# Nanobody substitutions against a Halomicrobium zhouii copper domain protein

The target is the blue (type 1) copper domain-containing protein from Halomicrobium zhouii.

Target sequence: MAGCGGGGSSEPQGEVTAEVTLTEDEAFDPLRVHVAEGEAVRWINETGERRTVRANTEVDGSNEWELDLAIEAGETGAHTFQSSGVYSYHDAQDTHFLMCGAVAVGDTSEDDVGSLPCE

Starting nanobody, numbered sequentially rather than by an antibody scheme: QVQLVESGGGLVQAGGSLRLSCAASGSISNIWSRGWYRQAPGKQRELVAAIMRNGFLIYADSVKGRFTISRDNAKNTVYLQMNSLKPGDTAVYYCNLGEKVGSKIVDYWGQGTQVTVSS

Predicted complex (target, then binder):
């Protein structure tokens, strides 16, 4: 059976244009990345355990957003960003903000992110 | 050996103000964070406010706009100015210092000071 509309019936997903590694030293590397509106970031969990990338709206200048992306050891996860702005996040199990990062989207540059609590 | 000495707690009417102080002494080489936590009877200890090494400020949602954390590096002291106090702010307040040792945080705690807000 020809599934002519099959690929077109799925909700669009953005192209991954940036990657961030969760390192064994408990860091997001690189700390800041940029994507265009409609593009995605991929997180690669190189730690030995399950980690969760969680939106951190407590950072001044960050857009309000929600993310709670659980990534098993050795796996990846992705999120597509629709609107320009800064989107900050942290590792959900980190209660001291040792492990954080940010995505600059669209007209916002990495330099516009400013200070992060983990620096 | 790090010692944290708290002061400024007490009994206050709702709508009033208190200022907590926490002086740190002893040998500590890599301060990651200074902050305040509180614990009400029957509840878990929760973060109230923190200053990160890079100066980034963190506040719990329940105290934003009412509490201000600040520091005086010359005196190695952090302060918590508590305005517009509510009965729900009643708790033991603990001074905290986080020392970064490798990729981990070692927490030091003060003895706690009681803040009681009467209606």
């Amino acid at each position: 059976m020809a599934g002519c509309g099959g690929g077109g019936s799925s909700e669009p997903q953005g192209e991954v244009t940036a990657e961030v590694t969760l390192t064994e030293d408990e860091a997001f590397d690189p700390l800041r990345v940029h994507v265009a509106e409609g593009e995605a970031v991929r997180w690669i969990n190189e730690t030995g355990e399950r980690r969760t990338v969680r939106a951190n709206t407590e950072v001044d200048g960050s857009n309000e957003w929600e993310l709670d992306l659980a990534i098993e050891a050795g796996e990846t996860g992705a999120h597509t960003f629709q609107s320009s702005g800064v989107y900050s996040y942290h590792d959900a199990q980190d209660t001291h903000f040792l492990m954080c990062g940010a995505v600059a989207v669209g007209d916002t540059s990495e330099d516009d992110v400013g200070s992060l609590p983990c620096e | 050996q790090v010692q944290l000495v708290e002061s400024g707690g007490g009994l206050v009417q709702a709508g009033g103000s208190l200022r907590l102080s926490c002086a740190a002494s002893g040998s500590i080489s890599n301060i990651w964070s200074r902050g305040w936590y509180r614990q009400a009877p029957g509840k878990q200890r929760e973060l109230v406010a923190a200053i990160m090494r890079n100066g980034f400020l963190i506040y719990a949602d329940s105290v934003k706009g009412r509490f201000t954390i600040s520091r005086d590096n010359a005196k190695n002291t952090v302060y918590l100015q508590m305005n517009s106090l509510k009965p729900g702010d009643t708790a033991v307040y603990y001074c905290n210092l986080g020392e970064k040792v490798g990729s981990k945080i070692v927490d030091y705690w003060g003895q706690g000071t009681q803040v009681t807000v009467s209606s």

Every structure and every effect on binding described here is a computational prediction, not a measurement.

## Round 1: D107Y

Q: The binder's D107, in CDR3, hydrogen-bonds to target H96. Does D107Y leave the target bound more firmly than the starting design does?

A: No, less firmly in the prediction, so the start remains the running best. The variant has no reliable pose. A bulky, neutral ring is probably a poor replacement for a small carboxylate beside the histidine.

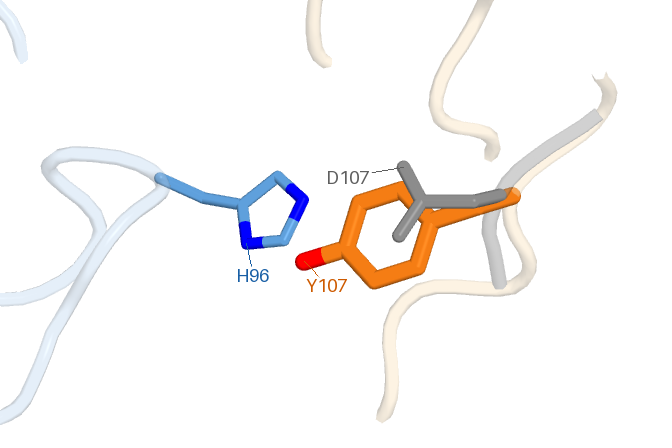
D107Y laid onto the earlier design's pose near target H96, with the old side chain gray, the new one orange and the target blue. The close-ups each come from a single predicted structure, whose polar contacts are dashed; the text follows the consensus of the predictions, so the two can differ.

## Round 2: F56G, I58A and D107L

Q: In the binder's CDR2, F56 rests against target V59 and P117, and I58 against target F97. Binder D107 bonds to target H96. Is it true that F56G, I58A and D107L together weaken binding?

A: Yes, predicted binding is weaker, and the variant is dropped. Its placement is uncertain. Removing two hydrophobic side chains and a hydrogen bond could explain the loss, but their shares cannot be separated.

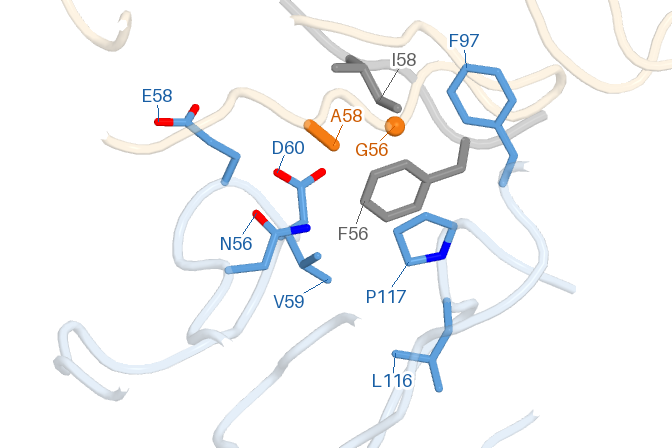
F56G and I58A, with target residues including V59, F97 and P117.

## Round 3: S103A

Q: The binder's S103, in CDR3, only grazes target L98. Would S103A help or hurt the interaction?

A: Neither, really. Predicted binding is about the same, and serine stays. Alanine grazes L98 too, suggesting that the hydroxyl contributes little.

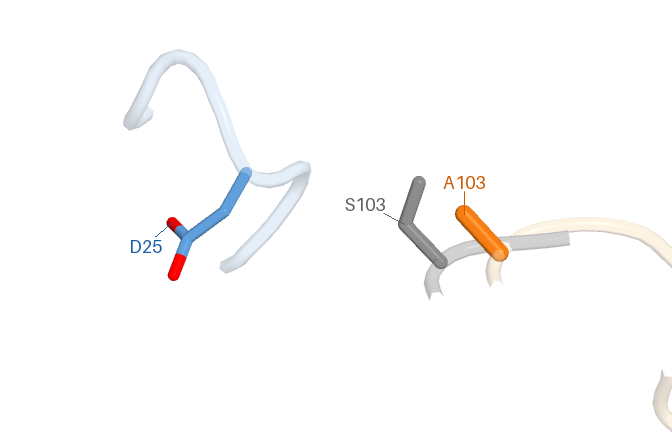
S103A, shown with target D25.

## Round 4: K100D

Q: The binder's K100, in CDR3, lies against target L98. Is binding better after K100D, or not?

A: It is predicted to be worse, so lysine stays. No dependable pose emerges. Lysine's long hydrocarbon stem can cover a leucine, which short, charged aspartate probably cannot do.

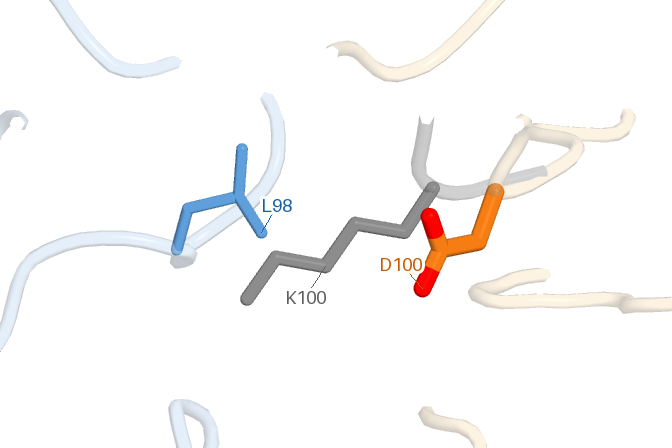
K100D beside target L98.

## Round 5: W32M

Q: The binder's W32, in CDR1, hydrogen-bonds to the backbone of target H96 and contacts target L98 and C118. Does W32M hold the target more firmly than the running best does?

A: No, the computed hold is weaker, and tryptophan is retained. The new contacts are uncertain. Methionine is hydrophobic but lacks the indole's broad face and NH donor, both plausibly useful here.

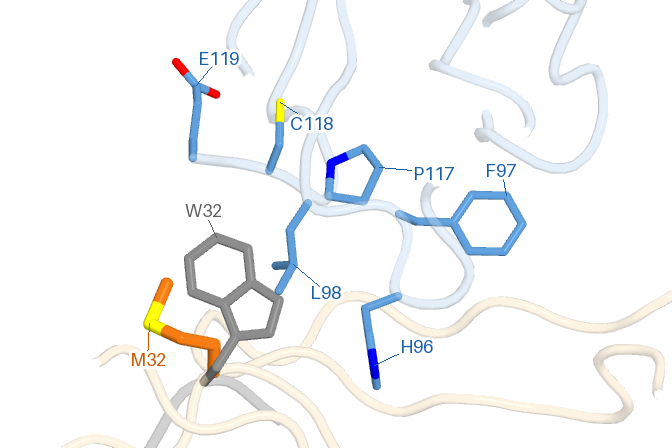
W32M, with target residues including H96, L98 and C118.

## Round 6: M52Y

Q: The binder's M52, in CDR2, leans on target P117. A colleague thinks M52Y binds more poorly than the running best. Do the predictions agree?

A: They do, and the substitution is set aside. The complex cannot be modelled with confidence. Aromatic rings often stack well on proline, but this spot may lack room for a rigid tyrosine.

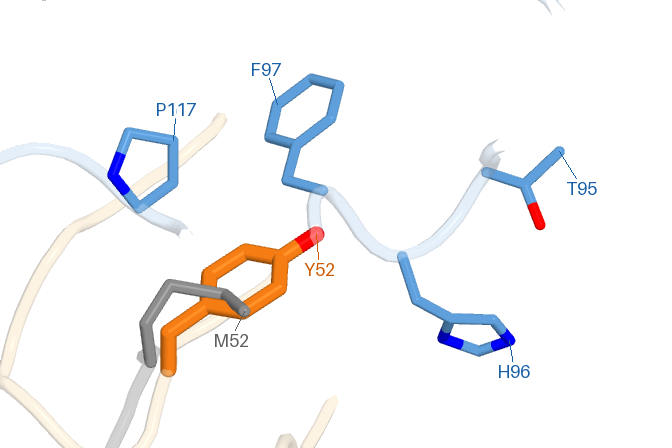
M52Y among target T95, H96, F97 and P117.

## Round 7: F56W, Y59L and D107N

Q: Binder F56 contacts target V59 and P117, binder Y59 in CDR2 brushes target E58, and binder D107 bonds to target H96. Would F56W, Y59L and D107N together help or hurt?

A: They hurt predicted binding, and none is kept. There is no trustworthy pose to inspect. The larger ring at 56 or the lost charge at 107 might be responsible, though Y59L cannot be excluded.

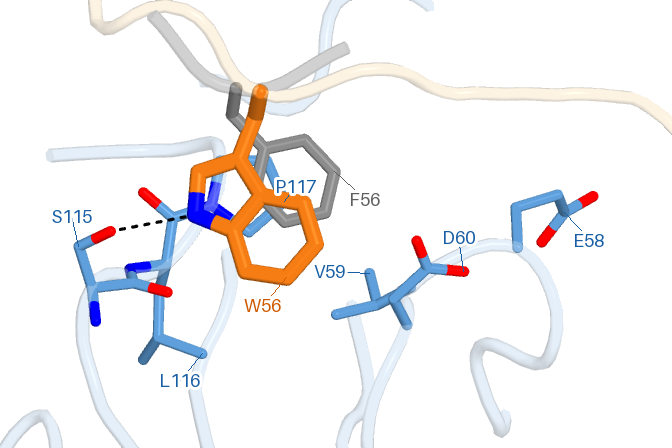
F56W, with target residues including V59, L116 and P117.

## Round 8: R53K, N54Q and I58L

Q: In the binder's CDR2, R53 skims target E119, N54 hydrogen-bonds to the backbone of target L116, and I58 meets target F97. Is binding better after R53K, N54Q and I58L?

A: No, it is computed to be worse, and the running best stands. The binder finds no convincing position. Each substitution preserves chemical class but alters reach or shape, so geometry may matter at one or more of these sites.

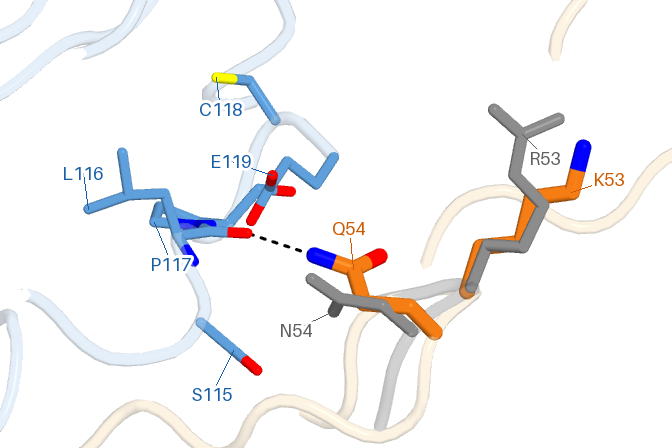
N54Q and R53K beside target S115 through E119.

## Round 9: Y59Q, S103D and D107V

Q: Binder Y59 and S103 lightly touch target E58 and L98, respectively, while binder D107 bonds to target H96. Do Y59Q, S103D and D107V give a firmer grip?

A: No, the predicted grip is looser, and all three are discarded. The pose is unresolved. Every variant lacking D107 fares worse, making its loss a reasonable suspect, although this round does not isolate it.

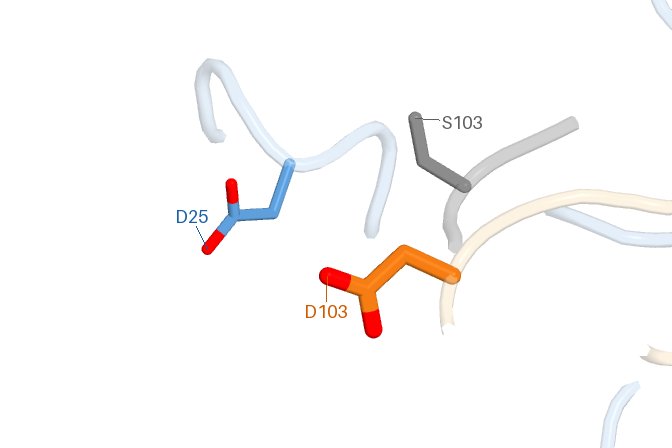
S103D laid onto the earlier design's pose, with target D25.

## Round 10: R53S

Q: The binder's R53 makes only glancing contact with target E119. Is it true that R53S binds more poorly than the running best?

A: Yes, according to the prediction, so arginine stays. No reliable pose results, and so faint an original contact does not explain the loss. Longer-range attraction to this acidic target is one possibility.

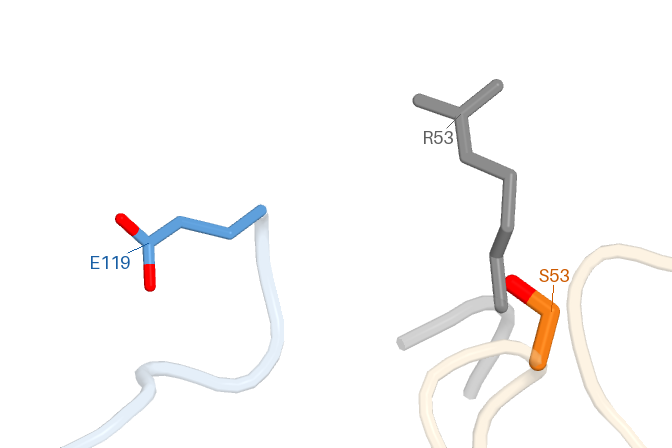
R53S near target E119.

## Round 11: S33D

Q: The binder's S33, in CDR1, has no consistent contact with the target. Would S33D help or hurt?

A: It helps predicted binding greatly, and this variant becomes the running best. D33 hydrogen-bonds to target H96 and nestles against it. The carboxylate probably reaches a histidine that serine cannot, giving it another acidic partner alongside binder D107.

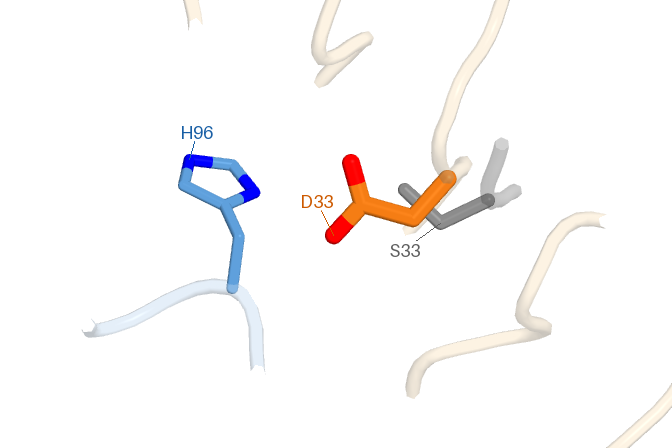
S33D beside target H96.

## Round 12: S103R

Q: In the running best, binder S103 now sits against target E26. Is binding better after S103R, or not?

A: Not better. It is essentially unchanged in the prediction, and serine stays. R103 contacts target D25 and forms a salt bridge with it. The cost of shedding water and restraining a flexible side chain may cancel that attraction.

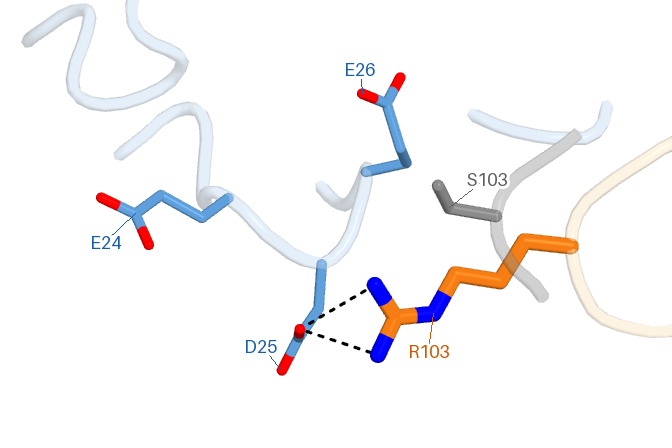
S103R with target E24, D25 and E26.

## Round 13: I58R

Q: The binder's I58 makes hydrophobic contact with target F97. Does I58R leave the target bound more firmly?

A: Yes, more firmly as modelled, and I58R joins S33D in the running best. Arginine still lies against F97 while adding a salt bridge to target E58 and a hydrogen bond to the backbone of target T95. Its stem apparently stands in for isoleucine while its tip reaches polar partners. That seems to outweigh binder F56 losing contact with target S115 and L116.

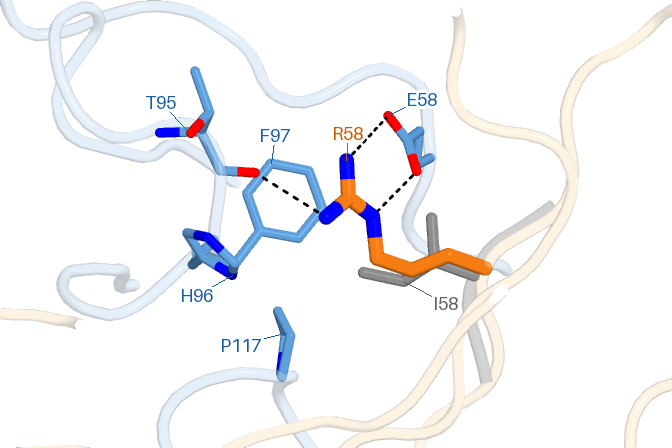
I58R, with target residues including E58, T95 and F97.

## Round 14: D33A

Q: The binder's D33 touches and hydrogen-bonds to target H96. A colleague expects D33A to bind more poorly than the running best. Does it?

A: Yes, predicted binding is far weaker, so aspartate stays. Alanine makes no lasting contact with the target. Together with the serine comparison, this suggests that the carboxylate's interaction with H96 is a major contributor.

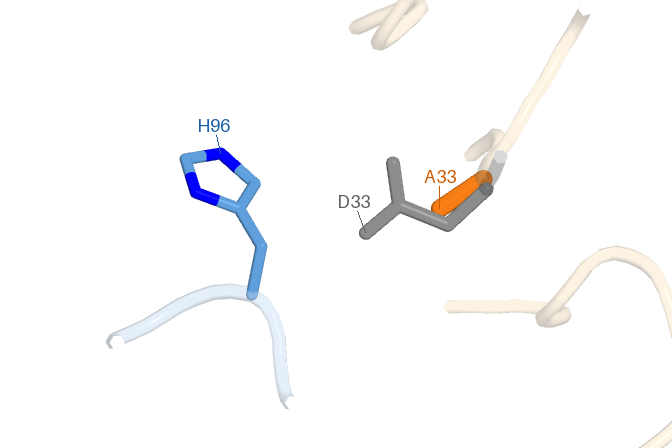
D33A beside target H96.

## Round 15: S29P, M52N and L57T

Q: Binder M52 rests on target P117, while binder S29 in CDR1 and L57 in CDR2 have no persistent target contacts. Would S29P, M52N and L57T together help or hurt?

A: They help in the prediction, and all three enter the running best. N52 contacts target F97 and hydrogen-bonds to the backbone of target P117. T57 brushes target E58 and F97, while P29 still lacks a regular partner.

Elsewhere, binder D33 and A50 gain contact with target F97, and binder F56 regains target L116. Binder N54 loses its bond to the L116 backbone, and binder R58 loses its links to target E58 and T95. Compact asparagine may fit where tyrosine does not, and proline may stiffen CDR1, but no single substitution can take the credit.

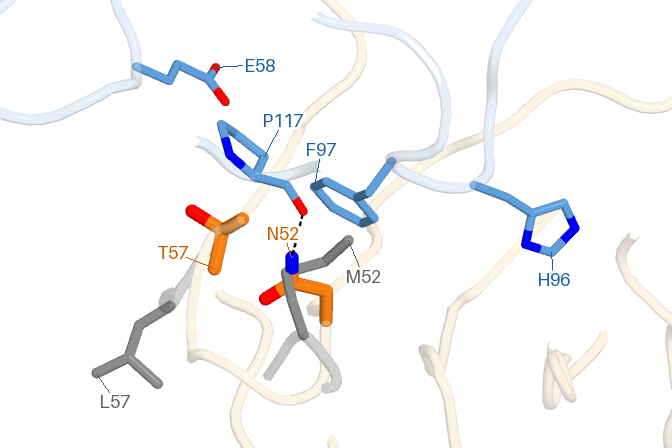
M52N and L57T with target E58, H96, F97 and P117.

## Round 16: Y59H

Q: The binder's Y59 only just reaches target E58. Is binding better after Y59H, or not?

A: Better, the prediction says, and Y59H is carried forward. H59 hydrogen-bonds to target E58 through both its backbone and its side chain. The smaller polar ring probably places a donor where the glutamate can use it.

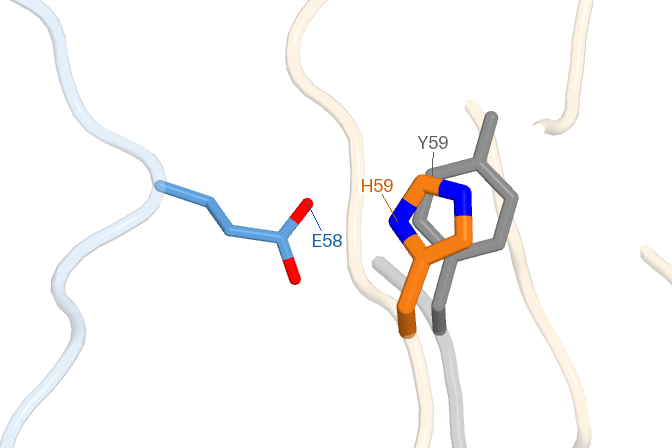
Y59H beside target E58.

## Round 17: T57L

Q: In the running best, binder T57 now hydrogen-bonds to target E58. Does T57L, which restores the original leucine, hold the target more firmly?

A: No, about as firmly by computation, and threonine stays. Leucine only skims target E58 and F97. The threonine's hydrogen bond thus appears dispensable, perhaps because binder H59 already engages the same glutamate.

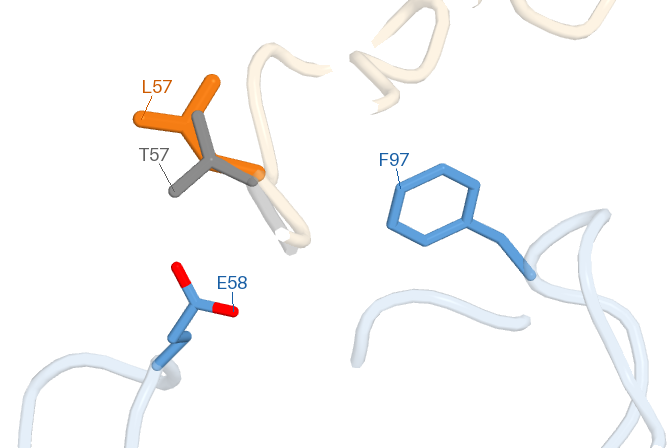
T57L with target E58 and F97.

## The final design

The overall best carries S29P, S33D, M52N, L57T, I58R and Y59H. Its predicted binding is far better than that of the start, and its interface is modelled with confidence.

Final sequence: QVQLVESGGGLVQAGGSLRLSCAASGSIPNIWDRGWYRQAPGKQRELVAAINRNGFTRHADSVKGRFTISRDNAKNTVYLQMNSLKPGDTAVYYCNLGEKVGSKIVDYWGQGTQVTVSS

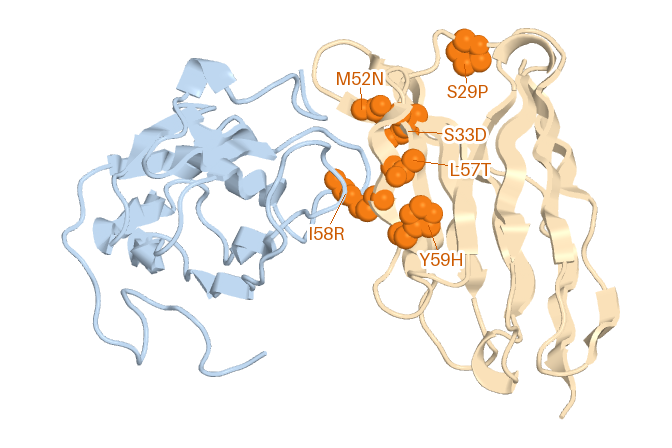
The final complex, with the target pale blue, the binder pale orange and the side chains that differ from the start as orange spheres.

## What this target wants from a binder

The predictions favor a binder that surrounds the target loop from T95 to L98. Target H96 is best served by aspartates at binder positions 33 and 107, with binder W32 bonding to its backbone. The evidence is strongest for D33. Target L98 is covered by the nonpolar parts of binder W32, K100 and I105, while binder framework residues Y37 and L47 meet target T95. Positions 37, 47 and 105 are untested.

In CDR2, the predictions favor side chains that enclose target F97 and also reach its neighbors. Binder F56 spans target V59, F97 and S115 to P117, and compact N52 bonds to the P117 backbone, though neither choice is tested alone. Arginine suits binder position 58, where it ends up against target F97 and H90, hydrogen-bonding to H90 and the backbone of target D94. Histidine at binder position 59 supplies a donor for target E58.

The predictions argue against removing either aspartate, replacing binder W32 with methionine, putting tyrosine at 52, or trading binder R53 for serine or K100 for aspartate. The salt bridge from binder position 103 and the hydrogen bond from position 57 bring no clear predicted gain, so an added contact alone is not a reason to keep a substitution.